Target, dTDP-4-dehydrorhamnose 3,5-epimerase: MEEQNPILLRGGLSVDDRGTVCFVNDFNFEGVKRFYTVENHKQGFVRAWHAHKKEAKYVMVVKGSAVVGAVKIDNWENPAKDLKVNRFVLSEKNPSVLFIPSGYANGFMSLSDDTKIIFFSTSELKDSLNDDIRYDAHYWEAWQVEER
Starting binder, an antibody Fv with heavy chain (HC) and light chain (LC) variable domains: VH: QVQLVQSGGEVKKPGASVKVSCKASGYTSDDPYVSWVRQAPGQGLEWMGWINFDDGMTNYEQKFQGRVTMTTDTSTGTAYMELRSLTSDDTAVYYCARRAPSDDGASGYYIMAVWGQGTTVTVSS VL: DIQLTQSPDSLAVSLGERATINCKSSQSLNDWEHQLEFFAWYQQKPGQPPKLLIYWAEDRASGVPDRFSGSGSGTDFTLTISSLQAEDVAVYYCQQSSSNRLTFGGGTKVDIK

The predicted pose of the binder on its target:
């Protein structure tokens, strides 16, 4: 099958005197089998790297902001340390859903306190547990924010 | 049910190598991982590493990196663990272990539900 | 590296009484992606291979009597034998499986008082 790259599905905000509606209308739930949410207490906290041969993820930051990384794996036992890191900044202020295909490692770092992220997965829990490969959180450098 | 049958015990001299086999019988699981665990006399359990039957991917505990080689023979359903440069500290019972069948709730990452009978390796001069 | 500390190293319990074994991890074993504790308990009788008792911290393996129960989360885990039987004399090991690596605790020997 064709190789896929991560795809950023952009959404928007509607604001009125009652509040805000956040939406990503290009996101389709077809193939999604489960979801979970993660909240980091402190900015700068990293959760990485989790990889799957068959499972894909859709990722949305629903509160706060985060750096999300995705790395296409070349060799599952000993991947190259210089692989390209596809790096995205996701934020509640610019709603979007990031698709991370199967064959990728993923991770994120919160950029604000109490950042909340929702992950949609294309695998049921049992299948995901049998398709779970991990690398050290700093195996690929994605987490540095340079001052400018 | 899955049964794991290991090769017989061995006596080795320091500096030699040992290769232990582990064959699955009655196996219908789609879980390809085999772990190796050893236990020195009177001591606790020590994980050595695992191998994936489908792609040959290995993950060795750092202590054994460079001295251990894990392999498989998919035509016979047999996993192998070879430990080289043996010393008296390598005297132990060596176990292979696998996860439960995929339709069992114990299926998943490194839950070792099925164990071989053990292979005693004695290293003495 | 994740370290597991079991306590006590040994205990003696009268038949029919409760036995409690603790295991403490140097790091949380809660997996954020799968929302499970990557933690298990094994029983090993003399001359036998280990036997899985509890997986995901609290789920009993097939064929394990209901007097065995696991509890805990994060870093603190407990195995309880509610009414000790003669056949429960064994060494009990905790195990973590976070980060593609396995670590066993040092073991707890359970005897009849």

The target is an enzyme of the pathway that makes dTDP-rhamnose. Residues are numbered sequentially along each chain as shown, not by an antibody scheme. All structures here are computed models, and whether each edit helps or harms binding is likewise a computed prediction that no experiment has confirmed.

The modelled site has three parts. The first is a cluster of strand residues, Tyr36, Val38, Arg47, His50, Phe108 and Phe119, with the charged or polar residues His52, Lys57 and Glu55 close by. The second is a helical stretch, Leu125 to Asn130, that leads into Asp131, Asp132, Ile133 and Arg134. The third is a loop containing Trp76 and Glu77, with Lys53 nearby.

In the starting design, LC Trp32 in CDR-L1 fills the strand cluster. Its neighbor LC Glu33 forms a salt bridge with target Lys57 and hydrogen bonds with His50 and His52, although it also lies near the like-charged Glu55 and Asp132. LC His34, Leu36 and Phe38 cover Leu129, and LC Asp31 pairs with Arg134. On the heavy chain, CDR-H2 contributes Asp55, paired with Lys53, and Met57 and Thr58, which meet the Trp76 and Glu77 loop. CDR-H3 reaches Asn130 and Asp132.

The first variant combines HC p.Asp103Glu in CDR-H3 with LC p.Asp31Trp in CDR-L1. HC Asp103 only grazes target Lys126, while LC Asp31 holds a salt bridge with Arg134. The variant underperforms the starting design in silico, so the starting design remains the best design so far. The model gives no dependable placement for the new side chains. A likely factor is that tryptophan, being uncharged, cannot replace the salt bridge to Arg134, but the two edits are not separated.

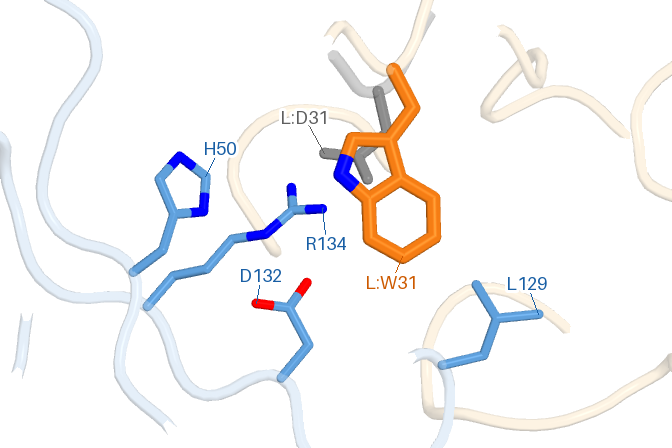
LC p.Asp31Trp near target residues His50, Leu129, Asp132 and Arg134, with the old side chain in gray, the new one in orange and the target's residues in blue. The close-ups each come from a single predicted structure, whose polar contacts are dashed; the discussion ignores those that don't recur across predictions.

The next variant carries HC p.Met57Lys in CDR-H2 and HC p.Ser107Ile in CDR-H3. Met57 lies against target Trp76 and Glu77; Ser107 hydrogen-bonds with Asn130. Predicted affinity decreases, and the edits are not carried forward. The new contacts cannot be read reliably. Isoleucine has no side-chain group that could restore the hydrogen bond to Asn130, which may contribute, though the lysine could equally be responsible.

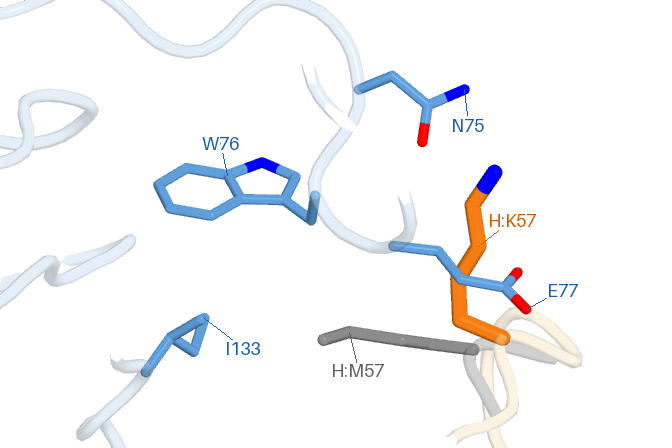
HC p.Met57Lys, laid onto the earlier design's pose, near target residues Asn75, Trp76, Glu77 and Ile133.

Another variant pairs HC p.Asp103Phe in CDR-H3 with LC p.Ser99Trp in CDR-L3. Both old residues sit at the margin: Asp103 makes slight contact with target Lys126, and Ser99 with Arg134. The pair is predicted to weaken binding, and the starting design stays in place. No trustworthy arrangement of the new residues emerges. Two large aromatic side chains replacing small or acidic ones may simply be too bulky here, but the model does not show which one matters.

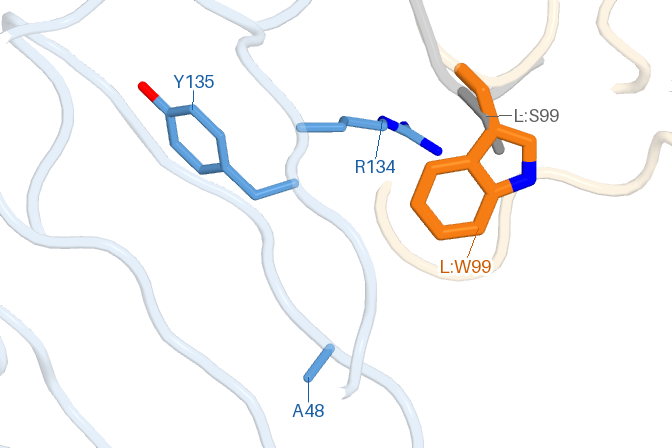
LC p.Ser99Trp near target residues Ala48, Arg134 and Tyr135.

HC p.Tyr109Glu is a single edit in CDR-H3. The tyrosine rests against target Asp132. In silico, the variant underperforms the best design so far, which is kept. The glutamate's own contacts are not resolved with any certainty, but the chemistry suggests a reason: the edit removes an aromatic ring and places a negative charge next to an aspartate.

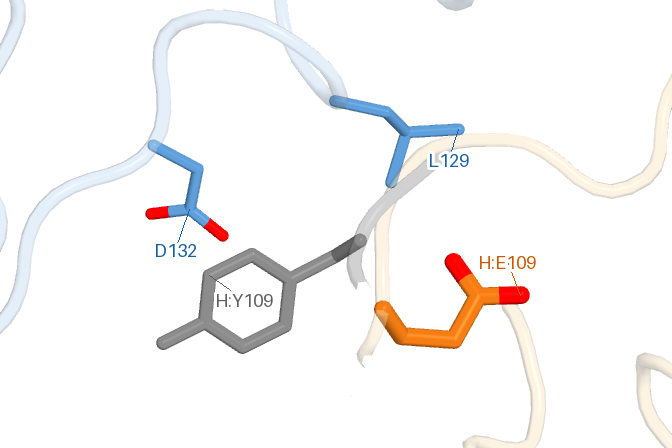
HC p.Tyr109Glu near target residues Leu129 and Asp132.

HC p.Met57Phe returns to the CDR-H2 position facing target Trp76 and Glu77, and it is tested with LC p.Asp31Asn, at the position that pairs with Arg134. Predicted affinity is lower than for the best design so far, and neither edit is retained. The new contacts remain undefined. Asparagine is close to aspartate in size but lacks its charge, so loss of the salt bridge is a plausible cost; the contribution of phenylalanine cannot be isolated.

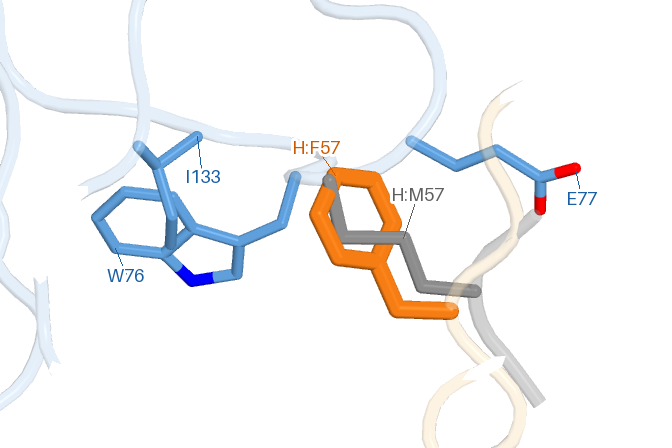
HC p.Met57Phe near target residues Trp76, Glu77 and Ile133.

The following variant makes two side chains smaller: HC p.Val34Ala in CDR-H1 and LC p.Ser98Ala in CDR-L3. Neither old residue has a lasting contact with the target. This variant outperforms its parent in silico and becomes the best design so far. HC Ala34 still makes no steady contact, whereas the backbone of LC Ala98 now hydrogen-bonds with target Arg134, and LC Trp32 gains a hydrogen bond with His50. These added polar contacts fit the prediction, but the edits were made together and cannot be credited separately.

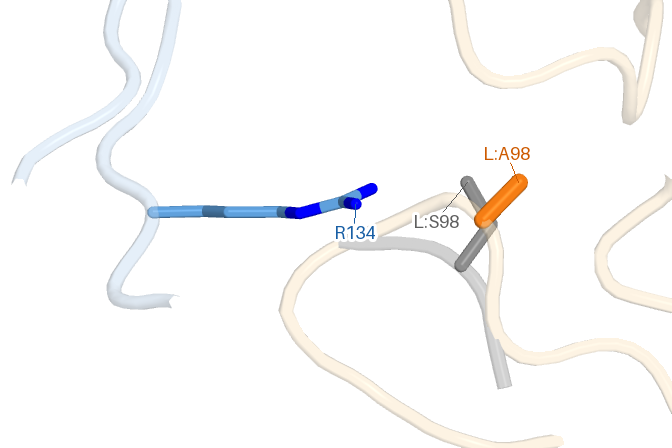
LC p.Ser98Ala near target residue Arg134.

Two CDR-H3 edits come next, HC p.Asp104Ser and HC p.Gly108Glu. Asp104 forms a salt bridge with target Lys126, and the backbone of Gly108 hydrogen-bonds with Asn130. Predicted affinity falls sharply, and the best design so far is unchanged. The model offers no reliable view of the new contacts. Serine cannot supply the charge that pairs with Lys126, which may explain part of the loss, while the effect of a bulky, charged residue at 108 remains entangled with it.

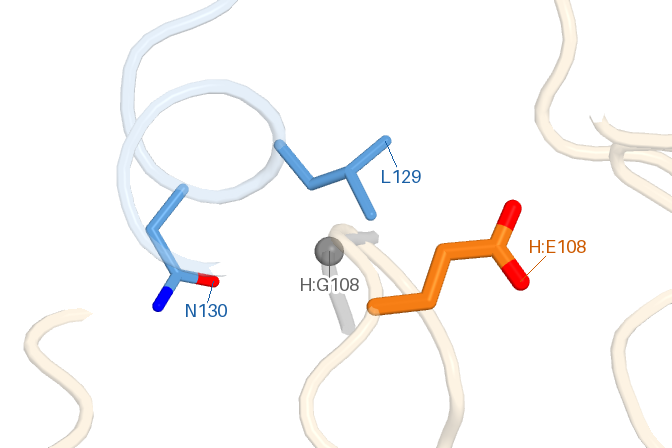
HC p.Gly108Glu near target residues Leu129 and Asn130.

HC p.Tyr110His is tested alone, also in CDR-H3. The tyrosine lies against target Leu129. The edit is predicted to strengthen binding, and the variant is the new best design so far. His110 forms a hydrogen bond with Asp132 in place of the contact with Leu129. Histidine is polar and can carry a positive charge, so it is a reasonable partner for an acidic residue.

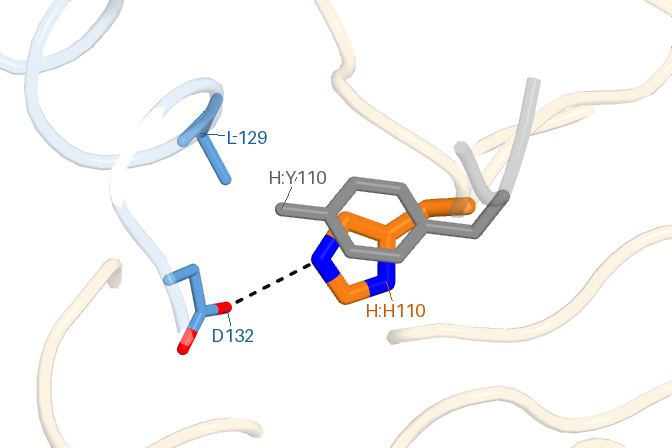
HC p.Tyr110His near target residues Leu129 and Asp132.

The next variant joins HC p.Asp31Asn in CDR-H1 with LC p.Asn100Arg in CDR-L3. Asp31 has only a marginal contact with target Asn130, and LC Asn100 lies against Arg134. Predicted affinity increases, and both edits are carried forward. HC Asn31 touches Asn130 as lightly as before. The LC Arg100 side chain hydrogen-bonds with the backbone of Glu77 and Arg134 and lies against Arg134 and Tyr135, while LC Trp32 loses its contact with Val38. The greater reach of arginine is the likelier source of the gain, though the pair was not split.

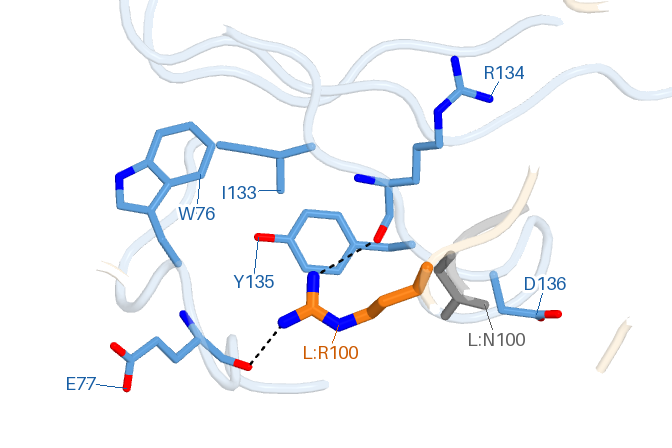
LC p.Asn100Arg near target residues Trp76, Glu77, Ile133, Arg134, Tyr135 and Asp136.

LC p.Ser99Asp, a single edit, places an acid where serine lightly touches target Arg134. The variant is predicted to weaken binding greatly, and it is set aside. Asp99 forms no steady contact, so the hoped-for match of opposite charges does not appear in the model. LC Arg100 gains contacts with Asp132 and Ile133, and LC Trp32 regains Val38, but HC Tyr33 loses Asn130 and HC Tyr109 loses its hydrogen bond to the backbone of Asp132. The loss of these heavy-chain contacts is consistent with the drop.

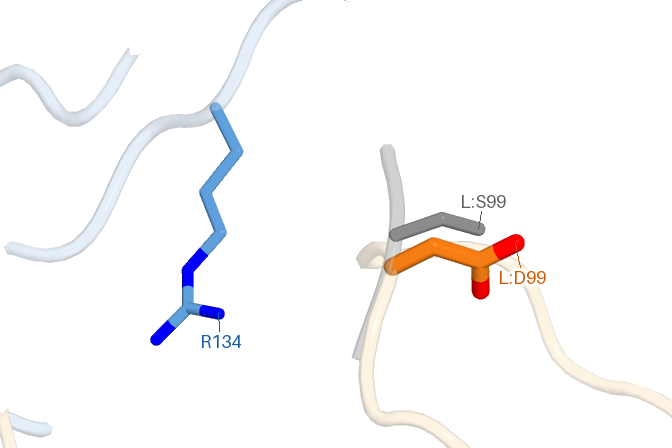
LC p.Ser99Asp near target residue Arg134.

HC p.Asp103Glu now appears on its own. In the current best design so far, Asp103 has no steady contact with the target. The variant has lower predicted affinity, and the aspartate stays. Glu103 makes no steady contact either. The edit keeps the charge and adds only length, and the contacts do not explain the result.

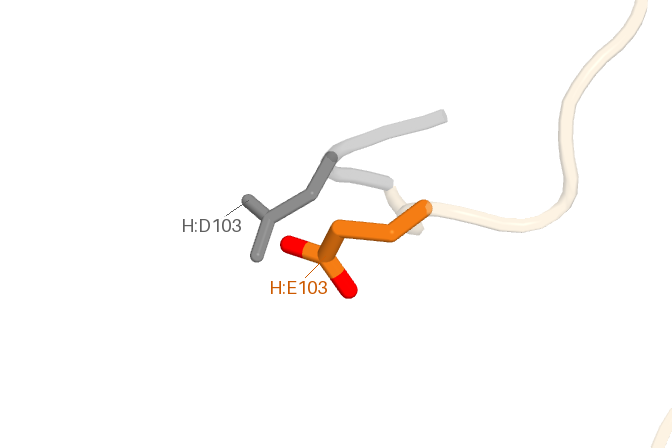
HC p.Asp103Glu, with no target residue close enough to be drawn.

HC p.Gly105Arg in CDR-H3 is combined with LC p.Arg100Tyr in CDR-L3. Gly105 grazes target Lys126 and Asn130; LC Arg100 has the contacts with Glu77, Arg134 and Tyr135 described above. In silico, the variant underperforms by a wide margin and is not adopted. HC Arg105 finds no steady partner. LC Tyr100 still lies against Arg134 and Tyr135 but lacks the hydrogen bonds of arginine. Those of HC Tyr109 and His110 with Asp132, and of LC Trp32 with His50, also disappear, although Trp32 regains Val38. The lost polar contacts probably matter, but the two edits share the blame.

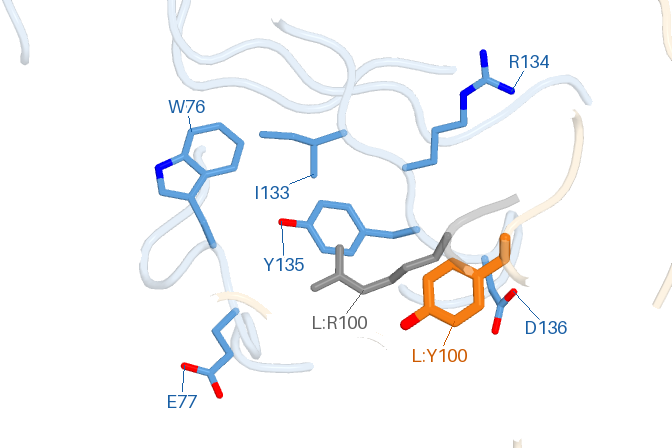
LC p.Arg100Tyr near target residues Trp76, Glu77, Ile133, Arg134, Tyr135 and Asp136.

HC p.Asp103Glu is then paired with LC p.Arg101Tyr in CDR-L3. Neither old residue holds a steady contact with the target. This combination is predicted to strengthen binding, and it replaces the best design so far. Neither new residue gains a steady contact, and LC Arg100 even loses its hydrogen bond to the backbone of Arg134. Because Glu103 alone lowers predicted affinity in the same background, the improvement depends on adding LC Tyr101. The contacts do not show how it arises.

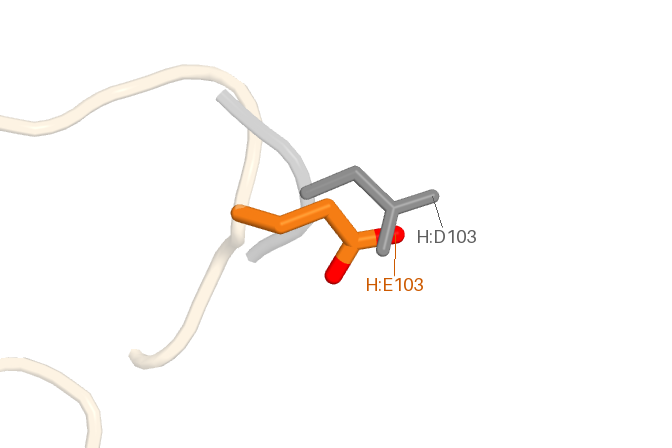
HC p.Asp103Glu, with no target residue close enough to be drawn.

Two further heavy-chain edits are HC p.Ser29Phe in CDR-H1 and HC p.Met57Leu in CDR-H2. Ser29 has no steady contact, and Met57 lies against target Trp76 and Ile133. Predicted affinity drops substantially, so Ser29 and Met57 remain. Leu57 keeps both neighbors and adds Glu77, while Phe29 makes no steady contact. Elsewhere, HC Arg99 gains Asn130 and Tyr109 touches Asp132, but Ala106 loses Lys126, the Gly108 backbone loses Asn130 and His110 loses Asp132. The damage therefore appears in CDR-H3, away from the edited positions, and its cause cannot be assigned to either edit.

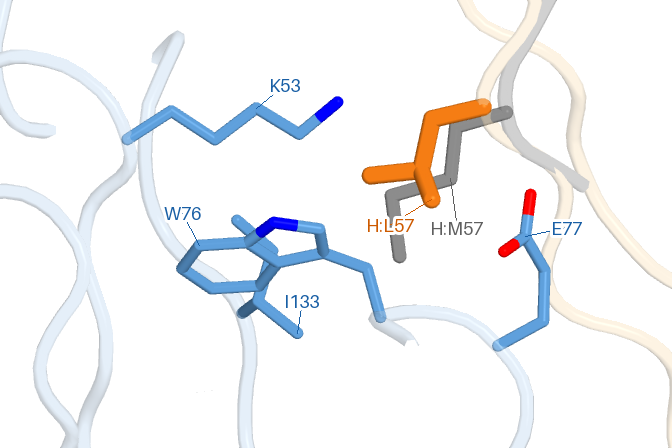
HC p.Met57Leu near target residues Lys53, Trp76, Glu77 and Ile133.

HC p.Tyr33Trp in CDR-H1 accompanies HC p.Asp55Ser in CDR-H2. Tyr33 lies against target Asn130 and hydrogen-bonds with its backbone; Asp55 forms a salt bridge with Lys53. The variant has lower predicted affinity than its parent, which is retained. Trp33 still hydrogen-bonds with Asn130, and LC Glu33 gains a hydrogen bond with Ser128, but Ser55 has only a slight contact with Lys53. Losing the charge opposite that lysine is a likely cost, although Trp33 may also contribute.

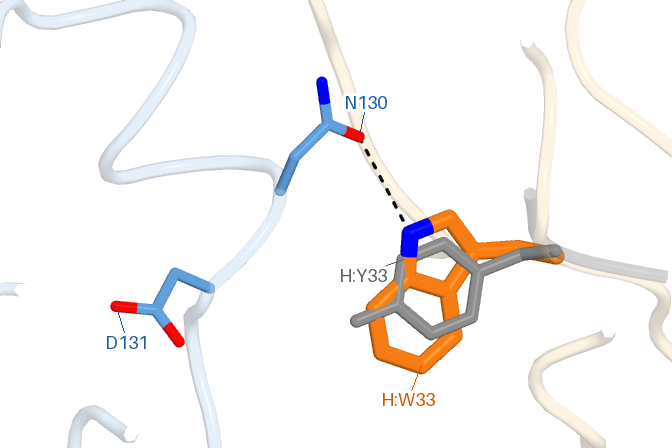
HC p.Tyr33Trp near target residues Asn130 and Asp131.

The overall best is therefore the variant that added HC Glu103 and LC Tyr101, on top of HC Ala34, Asn31 and His110 and LC Ala98 and Arg100. Its predicted affinity is far higher than that of the starting design.

Best design overall: VH: QVQLVQSGGEVKKPGASVKVSCKASGYTSDNPYASWVRQAPGQGLEWMGWINFDDGMTNYEQKFQGRVTMTTDTSTGTAYMELRSLTSDDTAVYYCARRAPSEDGASGYHIMAVWGQGTTVTVSS VL: DIQLTQSPDSLAVSLGERATINCKSSQSLNDWEHQLEFFAWYQQKPGQPPKLLIYWAEDRASGVPDRFSGSGSGTDFTLTISSLQAEDVAVYYCQQSASRYLTFGGGTKVDIK

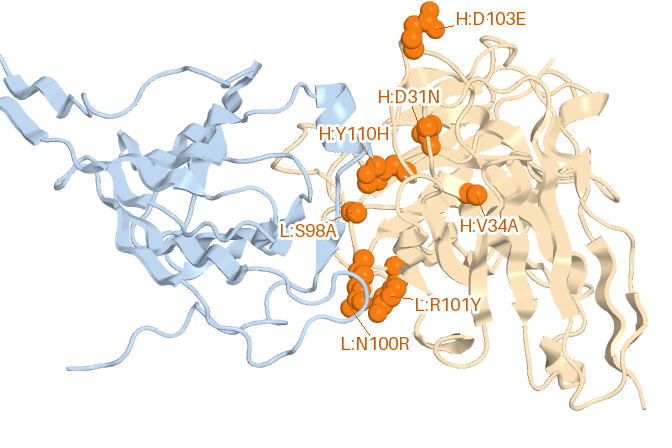
The whole final complex, with the target in pale blue, the binder in pale orange and the side chains that differ from the start as orange spheres.

For this target, the predictions favor a light chain that anchors the interface through CDR-L1. LC Trp32 supplies a large aromatic side chain for the strand cluster, LC Glu33 an acid for Lys57 and the nearby histidines, and LC His34, Leu36 and Phe38 cover for Leu129. None of these five was varied, so their importance is inferred from contacts alone. LC 31 seems to want an acid facing Arg134: tryptophan and asparagine both fare worse, each alongside another edit. At LC 100, a long, hydrogen-bonding arginine appears preferable to asparagine or tyrosine, again with companion edits present. LC 99 is best left small and uncharged, since aspartate alone is strongly disfavored and tryptophan does poorly in a pair.

On the heavy chain, position 110 favors a polar histidine near Asp132, and position 109 favors an aromatic tyrosine over an acid; both were tested singly. Met57 suits the surface around Trp76, as lysine, phenylalanine and leucine all accompany losses, though never alone. An acid at HC 55 opposite Lys53 also looks worth keeping, with the same caution. The predictions advise against adding negative charge beside Asp132, giving up acids that pair with Lys53 or Arg134, and judging an edit by its local contacts alone: HC Glu103 touches nothing steadily, yet it is unfavorable by itself and acceptable only with LC Tyr101.